The target was protein adenylyltransferase.

Target sequence: MADAAEEQALSRARILARLRAHRQTLAEEFSVAELALFGSVARGEPEAGSDIDLMVVLSRPLGWDIVLLRDYLESLLGAPVDLVVRGGMERRPALWDRVSRELVYV

Starting binder sequence: SSLASLLRVAKRFLENPGALRKSEKLLAKQYGDPPPDDPDPEARRRFEANVERDQRALDRAIVEYLELRRQQ

A model of the two together, with the target as the first chain:
């Protein structure tokens, strides 16, 4: 068994690979202009039971289809997703300063 | 949103009502919930109109979904 740090790095890599493999669907069907991982998974420190934190920029509003986007991402990744829109984060300068340093773009 | 996608959302919330509050927050963030001190006096009105429009669309979809389910 790989040690915990190596397994965590492989877990992040698997998440990124899955997201990148579906990047065209995200753009075309869900209007995703930008997508990035942040939080514990981006830092290589995932915790059991915690959500995968994703930041999204939408090229146009989805209305309630944003719930279908979250569902799609959860199905793709096999784990709960905490989906955050960039505009909301930018209105919180201290939060944005912290998160922007750890973003891993898809 | 198409009627088909709204029906899928309606079904999701009827099957998992606990998810609605988190999903309402996600919907609101999409339109940029203005802070109380936003200098644009129309920002809150536009935000509320967008949210209300989407809420009404979901309400209609819930009714339609329940009607379709009753006929099965």
């Amino acid at each position: 068994m790989a040690d915990a740090a190596e397994e965590q790095a492989l877990s992040r890599a698997r998440i990124l690979a899955r997201l990148r493999a579906h990047r065209q669907t995200l753009a075309e069907e869900f209007s995703v202009a930008e997508l990035a991982l942040f939080g514990s998974v981006a830092r290589g420190e995932p915790e059991a039971g915690s959500d995968i934190d994703l930041m999204v920029v939408l090229s146009r509003p989805l209305g309630w289809d944003i719930v279908l986007l979250r569902d799609y991402l959860e199905s793709l990744l096999g784990a709960p997703v905490d989906l955050v829109v960039r505009g909301g984060m930018e209105r919180r300068p201290a939060l944005w300063d912290r998160v922007s340093r750890e973003l891993v773009y898809v | 949103s198409s009627l088909a996608s709204l029906l899928r959302v309606a079904k999701r919330f009827l099957e998992n009502p606990g998810a609605l509050r988190k999903s309402e927050k996600l919907l609101a963030k999409q339109y940029g919930d203005p802070p109380p001190d936003d200098p644009d006096p129309e920002a809150r009105r536009r935000f509320e109109a967008n949210v209300e429009r989407d809420q009404r669309a979901l309400d209609r979809a819930i009714v339609e979904y329940l009607e379709l389910r009753r006929q099965q």

Every structure and binding outcome here was computed, and none was measured.

## Design 1

I'd call Y31->N/D54->M a heavy loser for predicted binding, compared with the start. Binder loop residue Y31 had rested against target P61, and D54 in helix 3 had made a backbone hydrogen bond to target W64. The variant could not be placed reliably on the target. Losing the aromatic ring may have mattered, but neither substitution was tested alone.

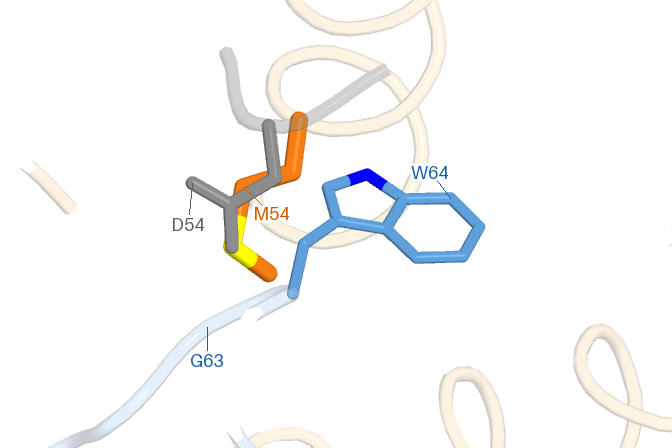
D54->M near target G63 and W64, with the old side chain gray, the new one orange and target residues blue. Throughout, dashed lines are the polar contacts of just the one model drawn; the text goes by what most predictions agree on, which may be fewer bonds.

## Design 2

Put simply, E24->D/L26->T made the modelled binder stick far less tightly than the start. In binder helix 2, E24 had only grazed target W64, while L26 had nestled against target I66, R70 and L83. No dependable binding pose emerged. Threonine is short, polar and beta-branched, so it plausibly replaced leucine poorly on that largely hydrophobic patch.

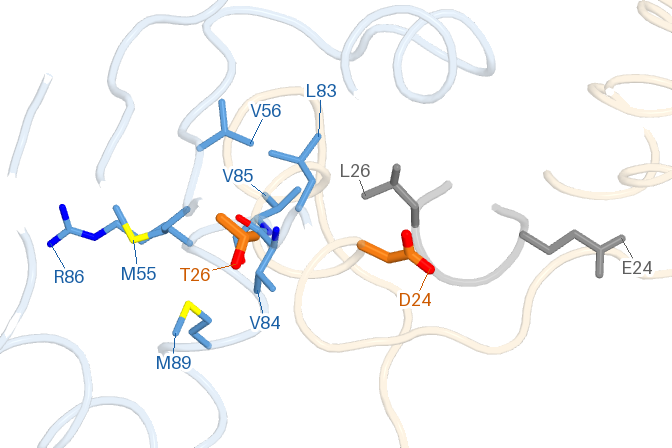
E24->D/L26->T laid onto the earlier pose, with target residues including M55, L83 and V85.

## Design 3

Introducing L27->I/Q55->I gave a decline in predicted binding from the start. Binder I27 in helix 2 lay against target G63 and W64 as leucine had, and position 55 in helix 3 still only brushed W64. The contacts did not explain the decline.

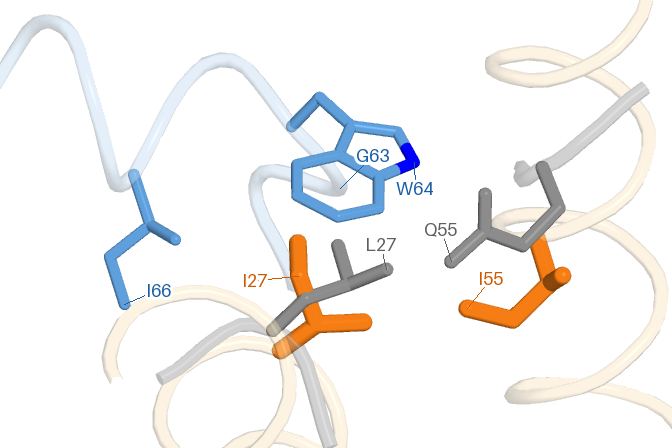
L27->I/Q55->I beside target G63, W64 and I66.

## Design 4

I rated K11->A/L26->A a loser for computed binding against the start. Binder position 11 in helix 1 had no stable target contact either way. A26 scarcely reached target I66 and R70 and lost L83. Binder K22 picked up contacts with target R70 and a salt bridge to E74, apparently too little to replace leucine's packing.

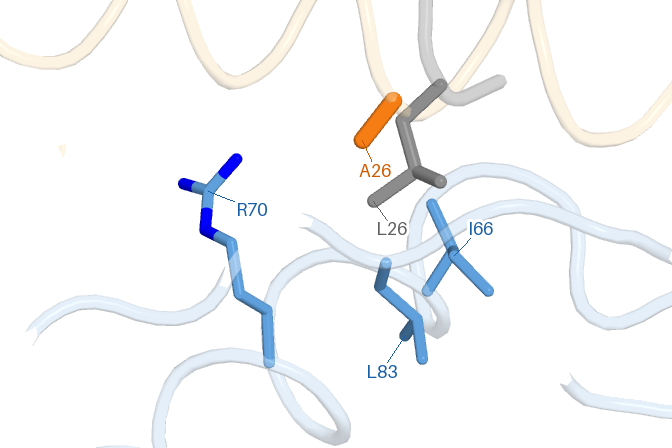
L26->A facing target I66, R70 and L83.

## Design 5

In short, L26->F/D38->S was predicted to make the binder stick less tightly than the start. F26 kept leucine's target partners, I66, R70 and L83, while S38 in a binder loop gave up the salt bridge to target R91. Either the bulkier ring or the missing charge pair could have been responsible.

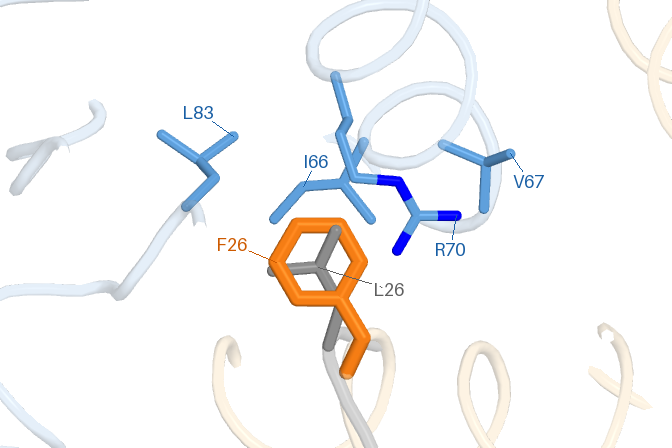
L26->F among target I66, V67, R70 and L83.

## Design 6

With L20->Q/K29->F came an improvement in predicted binding over the start. In binder helix 2, Q20 lost leucine's faint contact with target W64. Where K29 had only skimmed target V85, F29 lay against V84, G88 and M89, and binder G32 gained a backbone hydrogen bond to target R91. The ring probably suited this nonpolar surface better than charged lysine, though its effect was not isolated. Both substitutions were carried forward as the running best.

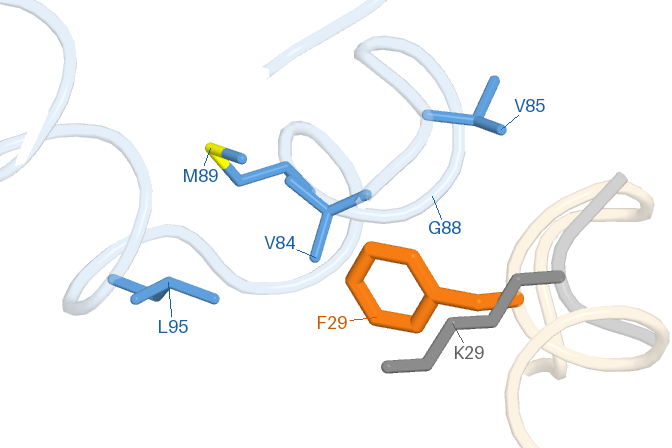
K29->F with target V84, V85, G88 and M89.

## Design 7

I'd call E24->R/G32->P a winner for predicted binding over the running best. Binder E24 had leaned on target W64, whereas R24 made no lasting contact. P32, in the binder loop, lost glycine's hydrogen bond to target R91. Elsewhere, binder Q20, Y31 and D33 gained packing with target W64, P61 and R91 respectively, while other contacts went, including binder D38's salt bridge. Proline may have stiffened the loop helpfully, but the contacts gave no clear explanation. Both substitutions were kept.

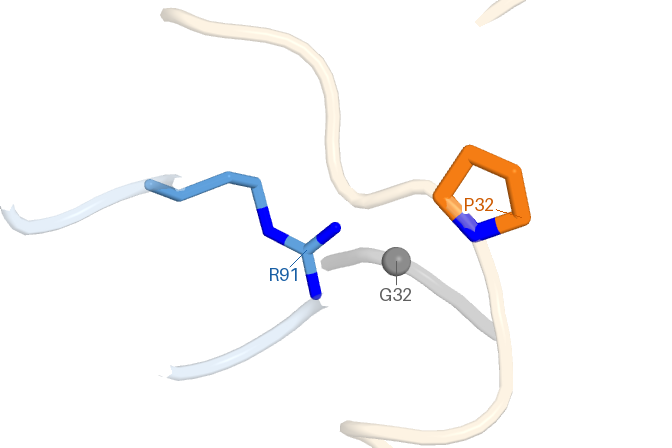
G32->P near target R91, with the old binder laid onto the new pose.

## Design 8

Put simply, L27->F/E64->I made the modelled binder stick more tightly than the running best. Binder F27 still covered target G63 and W64, and binder position 64 in helix 3 stayed off the interface. Binder D54 traded its hydrogen bond to target W64 for packing against G63, while binder Q55 gained a hydrogen bond to that tryptophan. A flat ring may have suited the glycine and tryptophan surface, although I64 could have helped indirectly. Both joined the running best.

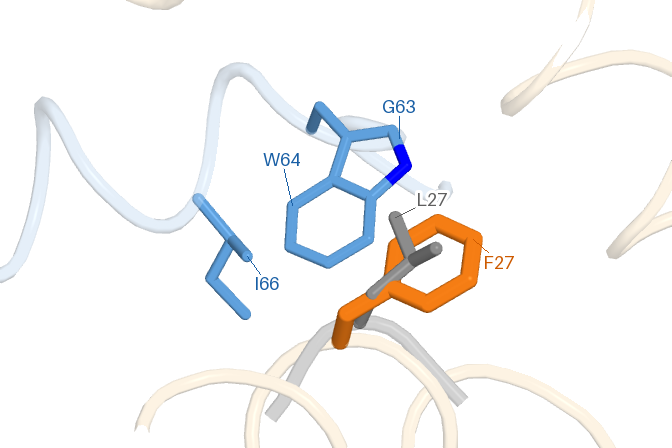
L27->F beside target G63, W64 and I66.

## Design 9

Introducing S1->R/R24->V into the running best gave a steep decline in computed binding. At the binder's N-terminus, R1 still bonded to the backbone of target L62, but lost serine's hydrogen bond to target D65 and brought positive charge near target R60. Binder V24 made fuller contact with target W64, while binder F29 lost target V84 and V85. Charge repulsion was one plausible cause.

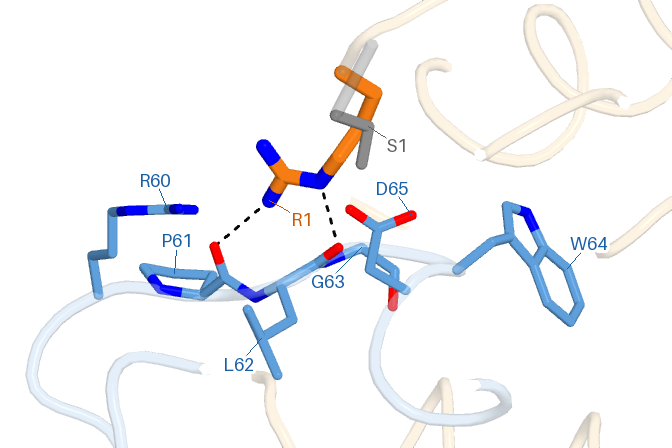
S1->R along target R60 through D65.

## Design 10

I rated S5->D/K22->I a heavy loser for predicted binding against the running best. Binder S5 in helix 1 had hydrogen-bonded to target D65. D5 touched target L68 but put two negative charges close together, probably the main cost. Binder position 22 in helix 2 went from no stable contact to a glancing one with target R70.

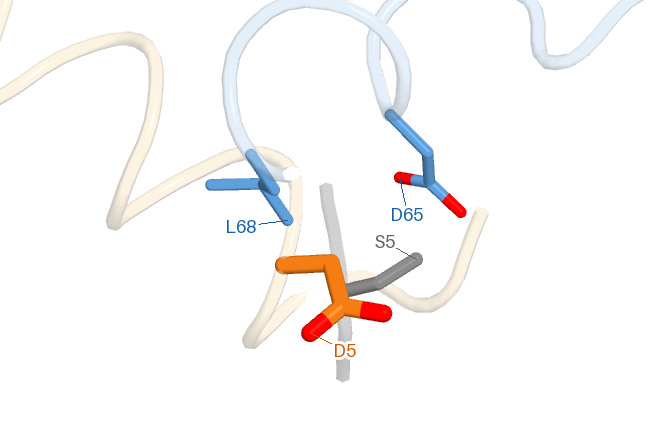
S5->D beside target D65 and L68.

## Design 11

In short, F13->Y/R24->Q was predicted to make the binder stick far less tightly than the running best. Binder F13 in helix 1 had spanned target W64 and V67, and Y13 kept only W64. Binder Q24 settled against that tryptophan, while F29 lost target V84 and V85. The added hydroxyl may have been unwelcome at a nonpolar site, though replacing R24 could also have contributed.

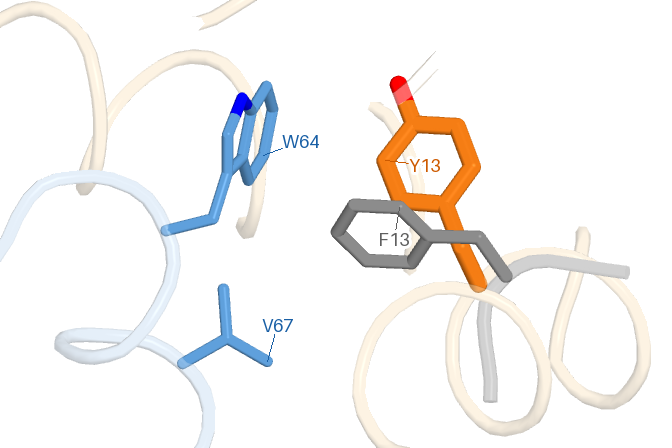
F13->Y facing target W64 and V67.

## Design 12

With S23->V/Q30->T came a large decline in predicted binding from the running best. In binder helix 2, V23 exchanged a hydrogen bond to target R70 for packing against W64 and V67. Binder Q30 had touched target L58 and I66 and hydrogen-bonded to the backbone of L62 and G63; T30 retained only I66. Threonine was presumably too short to reach that backbone.

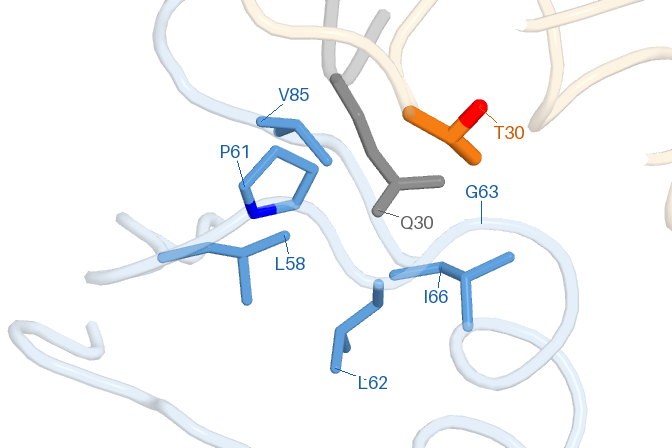
Q30->T with target residues including L58, L62, G63 and I66.

## Design 13

I'd call S23->L/F29->N a loser for modelled binding against the running best. Binder L23 pressed against target V67 and R70 but could not supply serine's hydrogen bond. Binder F29 had covered target V84, V85, G88 and R92, with a backbone hydrogen bond to R91, whereas the smaller, polar N29 touched only G88. Either loss could have mattered.

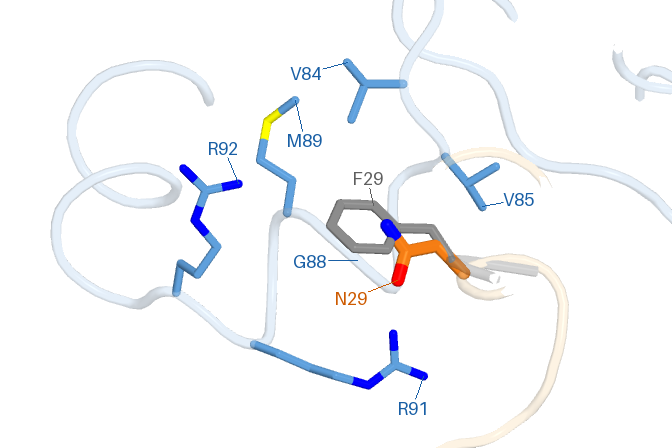
F29->N near target V84, V85, G88, R91 and R92.

## Design 14

Put simply, R12->A/F29->T made the modelled binder stick far less tightly than the running best. In binder helix 1, A12 lost arginine's packing and salt bridge with target D71, and T29 in helix 2 kept only target G88. Removing a positive charge from beside target R70 apparently did not compensate.

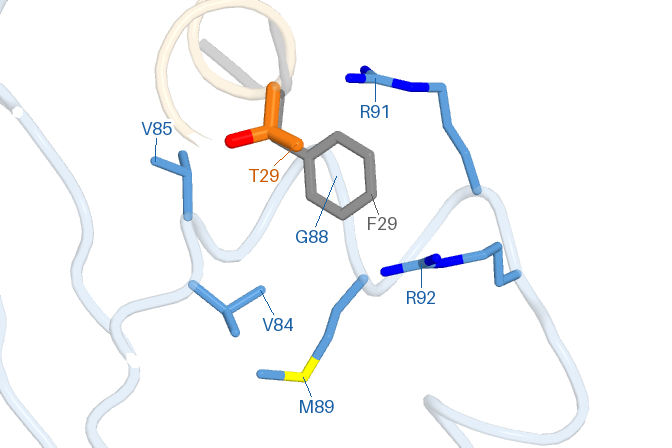
F29->T near target V84, V85, G88, R91 and R92.

## Design 15

Introducing Q30->Y/Y31->E into the running best gave a sharp decline in predicted binding. Binder Q30 had bonded to the backbone of target L62 and G63, and binder Y31 had engaged target P61 and R91. The new pose was too uncertain to interpret. Tyrosine may have been too bulky at position 30, and glutamate a poor substitute for a ring against proline.

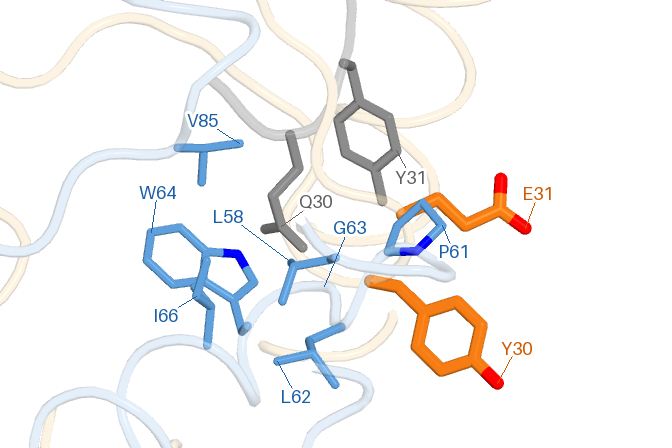
Q30->Y/Y31->E laid onto the earlier pose, with target residues including P61, L62 and G63.

## Design 16

I rated R12->S/L26->V a heavy loser for computed binding against the running best. Binder S12 hardly reached target D71, losing the salt bridge. Binder V26 held target I66 and L83 but lost R70. Both shortened side chains plausibly contributed, and valine's beta-branch may also have suited the helix poorly.

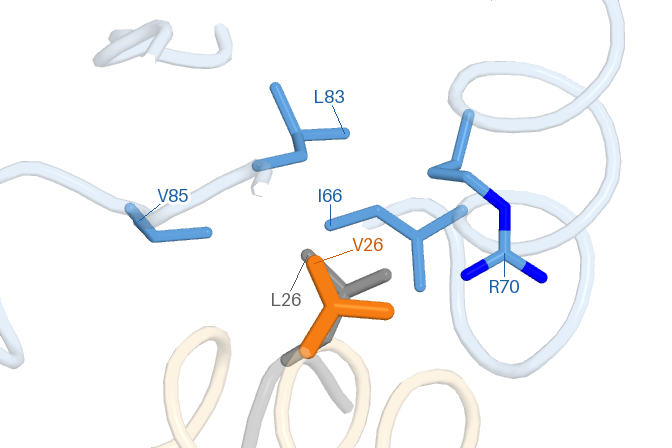
L26->V among target I66, R70, L83 and V85.

## The overall best

Design 8 was the overall best, with a confidently modelled interface and far better predicted binding than the start. It carried L20->Q/E24->R/L27->F/K29->F/G32->P/E64->I.

Final binder sequence: SSLASLLRVAKRFLENPGAQRKSRKLFAFQYPDPPPDDPDPEARRRFEANVERDQRALDRAIVIYLELRRQQ

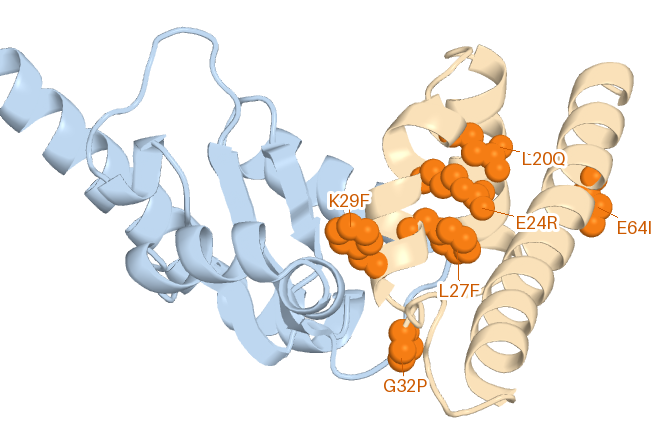
The final complex, with the target pale blue, the binder pale orange and side chains changed from the start as orange spheres.

The predictions favored a binder that surrounded target W64, using V9, F13, Q20, F27 and L58 for packing and Q55 for a hydrogen bond. They also favored leucine at binder position 26, against target I66, R70 and L83, and phenylalanine at 29, over target V84, V85 and G88. The preferred polar anchors were binder S1 and S5 for target D65, R12 for target D71, S23 for target R70, and Q30 for the backbone of target L62 and G63. Binder Y31, followed by P32, engaged target P61 and R91.

Since substitutions came in pairs, lessons about single positions remained inferences. The predictions disfavored like charges beside target R60 or D65, smaller or bulkier residues at binder positions 26 and 30, hydrophobic ones at 23, short ones at 12, small polar ones at 29, a hydroxyl on the ring at 13, and loss of the ring at 31.